Scientist: This site on the Pseudomonas Clp protease ClpP mixes greasy methionine and phenylalanine side chains with exposed backbone and charged groups. How does a nanobody cover the former while satisfying the latter?

The target sequence is: MNPPGIDFRIRHLKALYEWILSQGESPLLSFSTEYPGVKVPKVNSTREGQLTLDMSNSMVTGLAFNVETSVISLMASFSGTFQSIRIPAQAVLLLYAKESKRGEGFLVELPSPTEVRRRPSLTVVS

The starting nanobody is: QVQLVESGGGLVQAGGSLRLSCAASGRIFSNGAMGWFRQAPGKEREFVAVVRTIDGRTDYAHSVKGRFTISRDNAKNTVYLQMNSLKPEDTAVYYCAVFQNTGPDDLTEYWGQGTQVTVSS

In silico complex, binder last:
């Protein structure tokens, strides 16, 4: 049984993702690559230890938000390598709409000294 | 509950061509992908080519791009790999794979038994 609160983040991310798609925009997901359990190919962003993915249907395959494990799963290609990607919800820094920049930020707590950029929830500015 | 059967492997001289086929039985959903992977003796299994079921977009490993072409026959639930300009380093067991959601929140991988491709110099 998961403690209260863990289940909330994955469900929140799923709902926000679906909302962004409903607005006709591409969901961009930023996450720490240094968080335990993250499974991605290594890319040249080691200075910050994070990666941003375009989560639109045109960019990813088989996207799933697993409530039981609190892990986001998908298949994608990186530089000629098609592979599975696993992102614990607790590793997510930001999920936002590409064009409008509307979305939410999340606190990520890492076991390493690498500083992770954090943002509060975005405020709509007209 | 997807079963995959590969065929079309064999022995071919360098510079030759082969066409692999993979017949899928069971349900293939629109939000998935079908593809080919290969494993040479003593090496890890590596990606070769993929086609997405929703829009037919393809991608290839750098080592085969321009020589191999993946295609799909939706009516027969079959994916093909046309392999041209074969090289001895293409020698491997070739596996068909399907990646798709089997539940609302789970991604499942299905794999075939493999077919041997041997390229002699």
């Amino acid at each position: 049984m998961n403690p209260p609160g863990i289940d909330f983040r994955i469900r929140h991310l799923k709902a926000l993702y679906e909302w962004i798609l409903s607005q006709g925009e591409s969901p961009l997901l930023s996450f720490s690559t240094e968080y335990p359990g993250v499974k991605v190919p290594k890319v040249n962003s080691t200075r910050e230890g994070q990666l941003t993915l375009d989560m639109s249907n045109s960019m990813v395959t088989g996207l799933a938000f697993n409530v039981e494990t609190s892990v986001i799963s998908l298949m994608a290609s990186f530089s000629g390598t098609f592979q599975s990607i696993r992102i614990p919800a607790q590793a997510v820094l930001l999920l936002y709409a590409k064009e409008s920049k509307r979305g939410e930020g999340f606190l990520v707590e890492l076991p390493s000294p690498t500083e992770v950029r954090r943002r509060p929830s975005l405020t709509v500015v007209s | 509950q997807v079963q995959l059967v590969e065929s079309g492997g064999g022995l071919v001289q360098a510079g030759g061509s082969l066409r692999l086929s993979c017949a899928a039985s069971g349900r293939i959903f629109s939000n998935g992908a079908m593809g080919w992977f290969r494993q040479a003796p003593g090496k890890e299994r590596e990606f070769v080519a993929v086609v997405r079921t929703i829009d037919g977009r393809t991608d290839y490993a750098h080592s085969v791009k321009g020589r191999f072409t993946i295609s799909r026959d939706n009516a027969k639930n079959t994916v093909y790999l046309q392999m041209n300009s074969l090289k001895p380093e293409d020698t491997a067991v070739y596996y068909c794979a399907v990646f798709q959601n089997t539940g609302p929140d789970d991604l499942t991988e299905y794999w075939g038994q493999g077919t041997q491709v041997t390229v002699s110099s």

Colleague: Every structure and change in binding here comes from a computational model, not from measurement. Numbering is sequential along each chain, with no antibody scheme. Initially, binder Phe47, Val50 and Phe99 gather around target Phe82, CDR2 supplies hydrogen bonds, and CDR3 reaches target Met75 and Lys14.

Scientist: What happens with arginine 52 to glutamate in CDR2, plus aspartate 105 to methionine, leucine 107 to phenylalanine and glutamate 109 to tryptophan in CDR3?

Colleague: That candidate scores below the starting design, which stays. Originally, Arg52 hydrogen-bonds to the target backbone at Asn57, Ser58 and Val60, and Asp105 forms a salt bridge with target Lys14. Glutamate cannot donate those bonds and methionine has no charge, which may explain the loss. The candidate has no reliable pose, so its contacts are unknown.

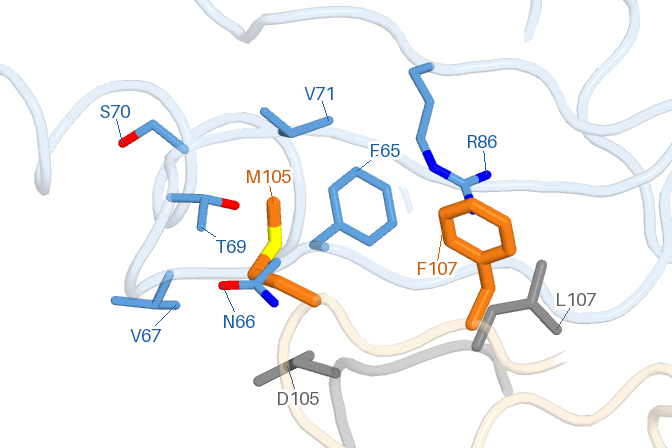
Leucine 107 to phenylalanine and aspartate 105 to methionine are overlaid on the earlier pose near target Phe65, Asn66 and Arg86, with old side chains gray, new ones orange and target residues blue. In every panel, a dashed line is a polar contact in that particular model; the discussion ignores those that don't recur across predictions.

Scientist: And leucine 107 to proline alone?

Colleague: It is predicted to weaken binding and is dropped. Leu107 lies against target Gly62, Leu74 and Met75. Proline's placement is uncertain, but its short ring probably covers less of that patch.

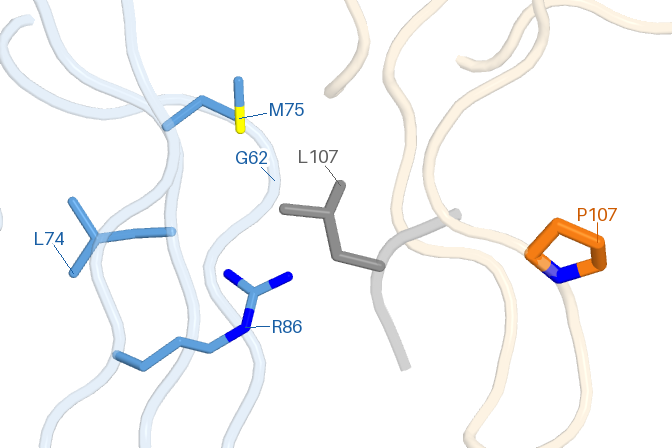
Leucine 107 to proline is overlaid on the earlier pose beside target Gly62, Leu74 and Met75.

Scientist: What about proline 104 to tyrosine, in CDR3?

Colleague: The modelled interaction gets much stronger, making this the best design so far. Neither residue touches the target consistently, so the effect may be indirect, perhaps through a freer loop backbone. Binder Asn31, Arg52 and Asp105 gain contacts with target Gly62, Thr61 and Ala64 respectively, while binder Asn101 loses its hydrogen bond to Gly62.

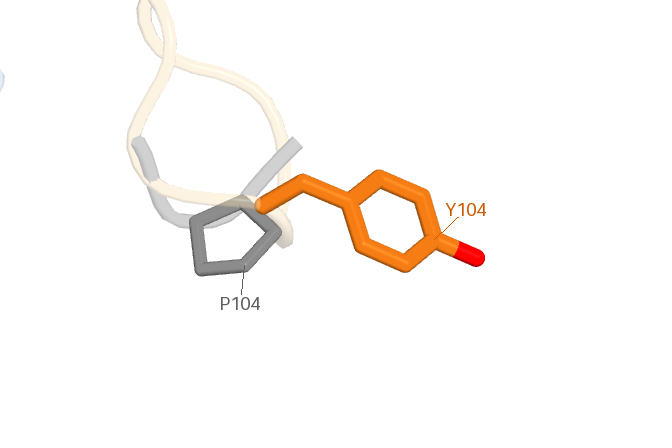
Proline 104 to tyrosine is shown, with no target residue near enough to draw.

Scientist: With Tyr104 in place, how do glycine 32 to leucine, arginine 57 to glycine, aspartate 59 to asparagine and aspartate 106 to histidine fare?

Colleague: Together they are predicted to be strongly deleterious, and none is kept. Beforehand, Arg57, Asp59 and Asp106 hydrogen-bond to target Ser58, Ser77 and Asn66 respectively. Those bonds may suffer, or leucine in CDR1 may crowd target Thr61, but no dependable structure settles it.

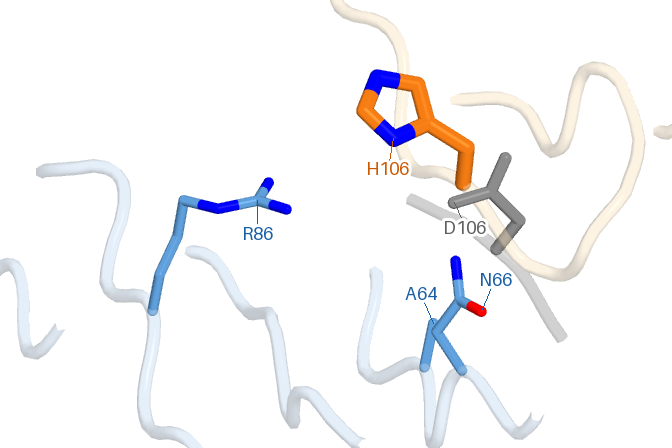
Aspartate 106 to histidine appears with target Ala64, Asn66 and Arg86.

Scientist: What does phenylalanine 29 to serine do in CDR1?

Colleague: It scores far below the best design so far, so Phe29 stays. Neither side chain holds a target contact, yet binder Asp105 loses its salt bridge to target Lys14 and contacts with Ala64 and the Phe65 backbone, while binder Asp106 gains a bond to target Ser73. Phenylalanine may support the loops from within the nanobody.

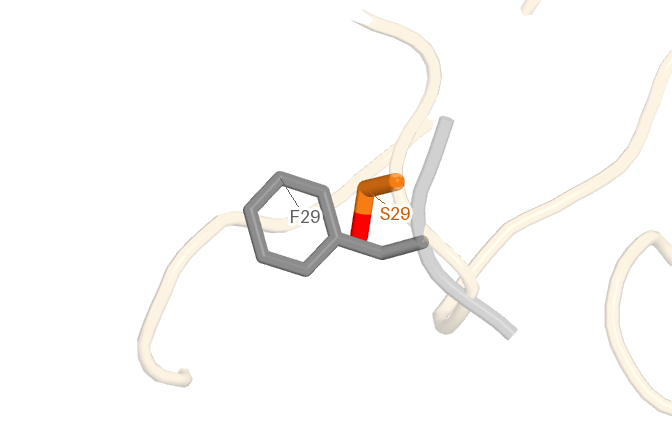
Phenylalanine 29 to serine is shown, with no target residue within drawing range.

Scientist: Suppose we combine aspartate 105 to glutamate, leucine 107 to proline and glutamate 109 to phenylalanine?

Colleague: The modelled interaction gets much weaker, and the candidate is discarded. No pose is trustworthy, but the mutations remove the leucine's packing surface and the charge that pairs Glu109 with target Arg86. The longer acid at 105 may also meet target Lys14 less well.

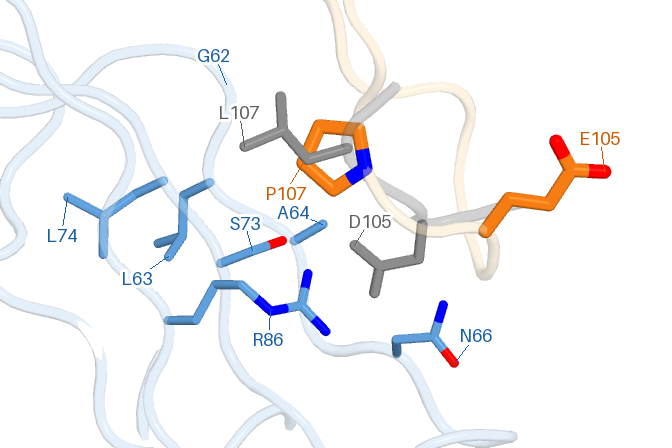
Leucine 107 to proline and aspartate 105 to glutamate appear near target Gly62, Asn66, Leu74 and Arg86.

Scientist: And leucine 107 to serine by itself?

Colleague: That is predicted to weaken binding greatly, so leucine remains. Here it rests on target Gly62, Ser73, Leu74 and Met75. The serine variant cannot be placed reliably, but since serine and proline each lose alone, this patch seems to favor a sizeable hydrophobic side chain.

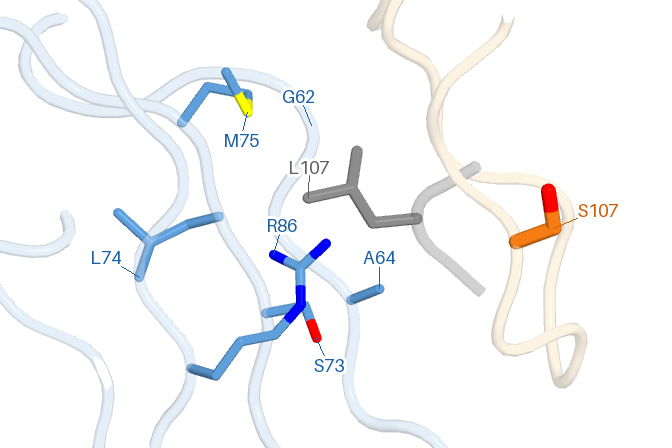
Leucine 107 to serine is overlaid on the earlier pose by target Gly62, Ser73, Leu74 and Met75.

Scientist: How about threonine 53 to valine in CDR2, with asparagine 101 to serine, threonine 102 to asparagine and threonine 108 to lysine in CDR3?

Colleague: The set is predicted to be beneficial, and all four carry forward. Like asparagine, Ser101 sits against target Gly62 and hydrogen-bonds to the Leu63 backbone. The other three make no lasting contact before or after. Elsewhere, binder Ala33 settles on target Thr61, binder Asn31 trades its earlier Gly62 contacts for a bond between backbones, and binder Arg52 swaps target Asn57 for Ser77. This suggests subtle reseating, with no single mutation to credit.

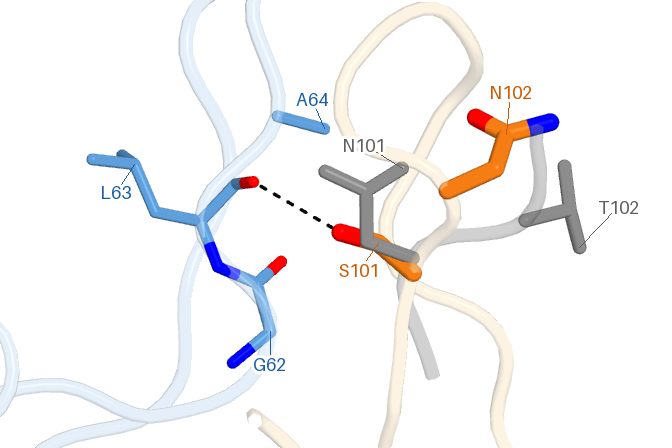
Asparagine 101 to serine and threonine 102 to asparagine appear beside target Gly62, Leu63 and Ala64.

Scientist: From there, what of asparagine 31 to isoleucine, aspartate 59 to glycine and glycine 103 to asparagine?

Colleague: This candidate scores far below the best design so far and is set aside. The backbones of Asn31 and Gly103 pair with those of target Gly62 and Phe65, and Asp59 bonds to target Ser77. Glycine removes that acid, and the other mutations might disturb the pairing, though the new geometry is unresolved.

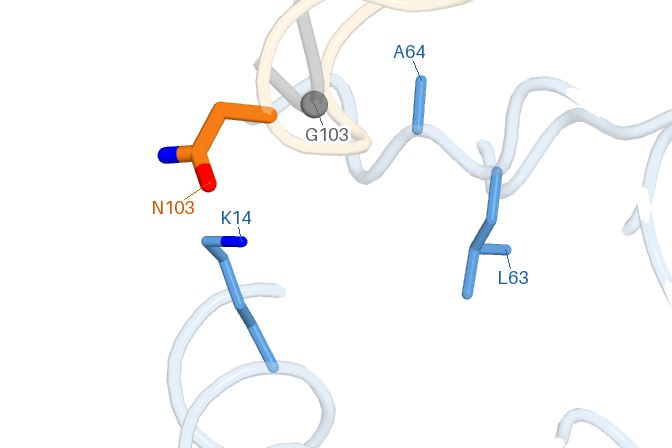
Glycine 103 to asparagine is overlaid on the earlier pose near target Lys14, Leu63 and Ala64.

Scientist: What follows from glycine 32 to leucine, phenylalanine 99 to tryptophan, tyrosine 104 to threonine and aspartate 105 to serine?

Colleague: They are predicted to weaken binding sharply and are not kept. In the best design so far, Phe99 covers target Met75 and Phe82, Tyr104 now leans on target Lys14, and Asp105 only grazes the surface. Tryptophan may be too large and threonine too short, but there is no convincing pose to check.

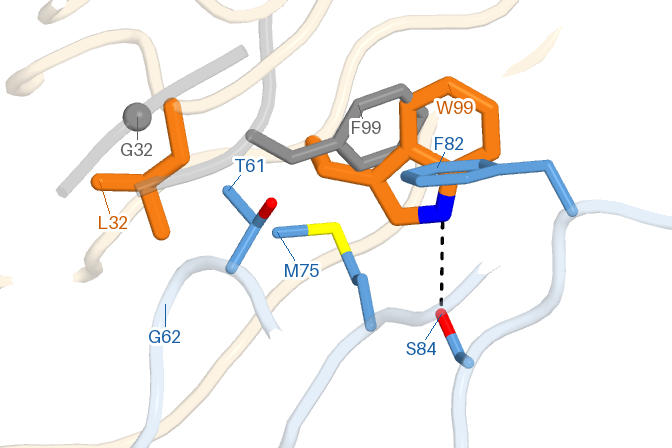
Phenylalanine 99 to tryptophan and glycine 32 to leucine appear with target Thr61, Met75 and Phe82.

Scientist: And asparagine 31 to lysine, phenylalanine 99 to histidine, serine 101 to proline and tyrosine 104 to aspartate?

Colleague: The modelled interaction gets far weaker, so nothing carries over. The new contacts are unknown. Histidine is a more polar partner for target Met75 and Phe82, and proline cannot donate a hydrogen bond to the target Leu63 backbone, so either could contribute.

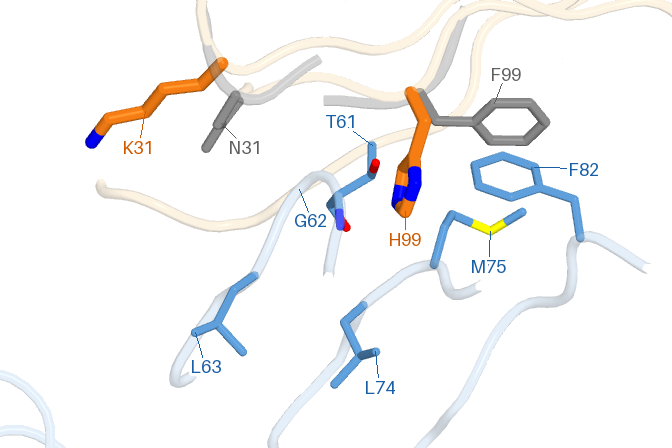
Phenylalanine 99 to histidine and asparagine 31 to lysine are overlaid on the earlier pose near target Gly62, Met75 and Phe82.

Scientist: What about glycine 32 to alanine, valine 50 to proline, aspartate 55 to glutamate and leucine 107 to glycine?

Colleague: That combination is predicted to be highly deleterious and is rejected. Glycine removes the side chain lying on target Leu74 and Met75, while proline could distort the strand holding Val50 against target Phe82. Without a settled pose, both explanations remain inferences.

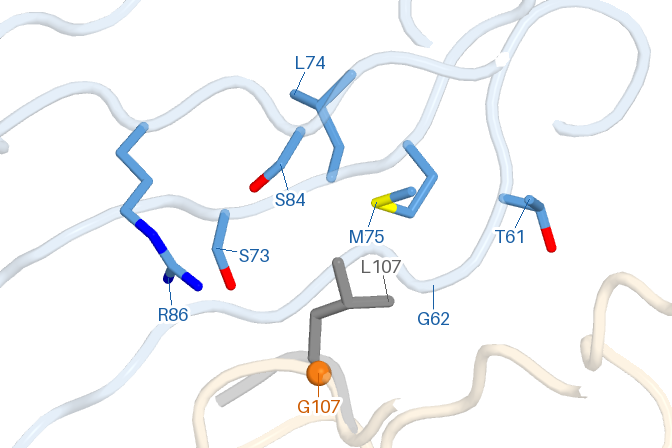
Leucine 107 to glycine appears beside target Gly62, Ser73, Leu74 and Met75.

Scientist: How do alanine 33 to isoleucine, aspartate 55 to histidine and arginine 57 to glutamine compare?

Colleague: They score far below the best design so far, which stands. Ala33 sits against target Thr61, where branched isoleucine may not fit. Arg57 bonds to the backbone of target Ser58, a residue Asp55 merely brushes. The variant's placement is too uncertain to separate these effects.

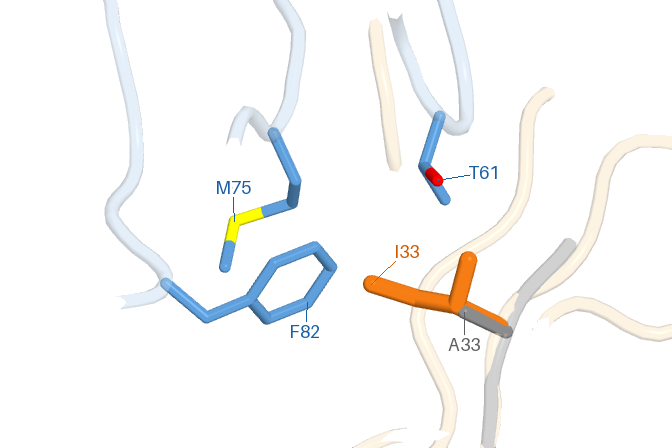
Alanine 33 to isoleucine is overlaid on the earlier pose by target Thr61, Met75 and Phe82.

Scientist: And arginine 57 to tyrosine, glycine 103 to lysine and aspartate 106 to leucine?

Colleague: These are predicted to strengthen binding, and all three are kept. The old residues' hydrogen bonds to target Ser58, Phe65 and Asn66 disappear. Tyr57 only skims target Ser77, as Lys103 does target Lys14 and Glu18, and Leu106 target Ala64 and Asn66.

Elsewhere, binder Asn31 and Arg52 gain packing on target Asn57 and Ser58, and binder Asp59 bonds to the target Gly80 backbone, although bonds to target Ser73, Ser77 and Ser79 go. Binder Tyr104 now nestles between the target's helix and Phe65. The gain may reflect this rearrangement, since the mutated residues' own contacts do not explain it.

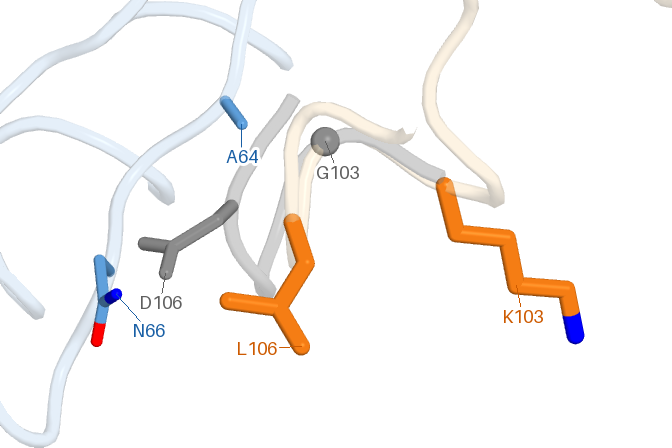
Glycine 103 to lysine and aspartate 106 to leucine appear near target Ala64 and Asn66, with the old binder overlaid on the new pose.

Scientist: What happens with arginine 52 to lysine, isoleucine 54 to leucine, phenylalanine 99 to isoleucine and tyrosine 104 to tryptophan?

Colleague: The modelled interaction gets much weaker, and they are dropped. Tyr104 fits against target Tyr17, Glu18, Leu21, Leu63 and Phe65 and hydrogen-bonds to Asn57, whereas tryptophan is bulkier and lacks the hydroxyl. Arg52 and Ile54 both touch target Ser58, and Phe99 covers target Met75 and Phe82. No reliable pose emerges, but shape seems to matter even among chemically similar residues.

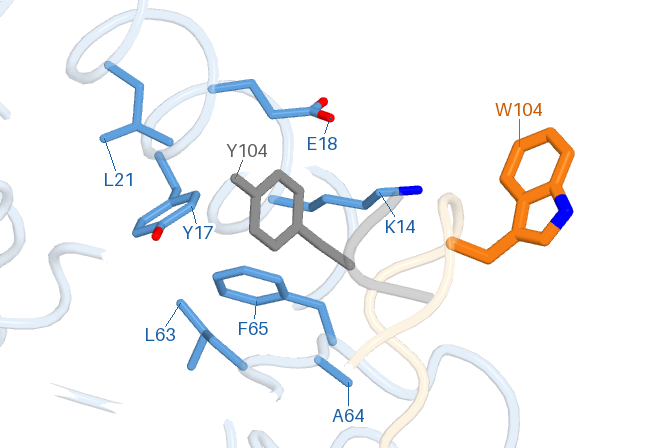
Tyrosine 104 to tryptophan is overlaid on the earlier pose among target Tyr17, Glu18, Leu21 and Phe65.

Scientist: Which design is best overall?

Colleague: The one carrying Val53, Tyr57, Ser101, Asn102, Lys103, Tyr104, Leu106 and Lys108. It scores far above the start, and its interface is predicted with confidence.

Its sequence is: QVQLVESGGGLVQAGGSLRLSCAASGRIFSNGAMGWFRQAPGKEREFVAVVRVIDGYTDYAHSVKGRFTISRDNAKNTVYLQMNSLKPEDTAVYYCAVFQSNKYDLLKEYWGQGTQVTVSS

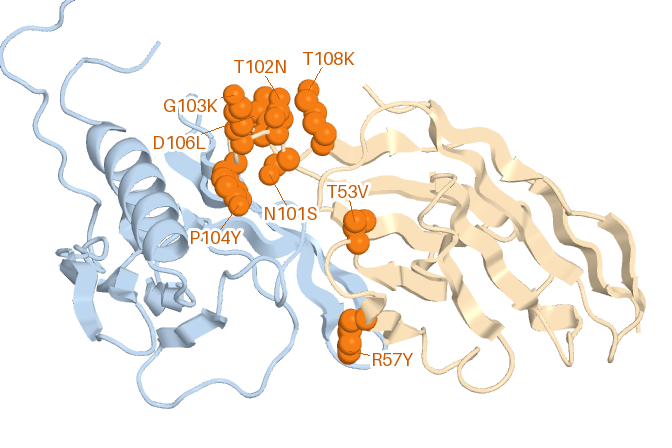
The whole final complex shows the target in pale blue and the binder in pale orange, with side chains that differ from the start as orange spheres.

Scientist: So what does this target want from a binder?

Colleague: The predictions favor hydrophobic cover for target Met75 and Phe82, supplied by binder Phe47, Val50, Phe99 and Leu107. They also favor tyrosine at binder position 104, which ends up packing against the target helix while making hydrogen bonds. Around these, binder Asn31, Arg52, Asp59 and Ser101 bond to exposed target backbone, and Asp105 pairs with target Lys14. Small Ala33 and aliphatic Ile54 on the binder complete the packing.

They argue against proline or serine at binder position 107, and against serine in place of Phe29, even though it makes no steady target contact. Extra bulk at binder positions 32 and 33 and replacements for Arg52 or Phe99 also look unfavorable, though that evidence comes only from combined mutations.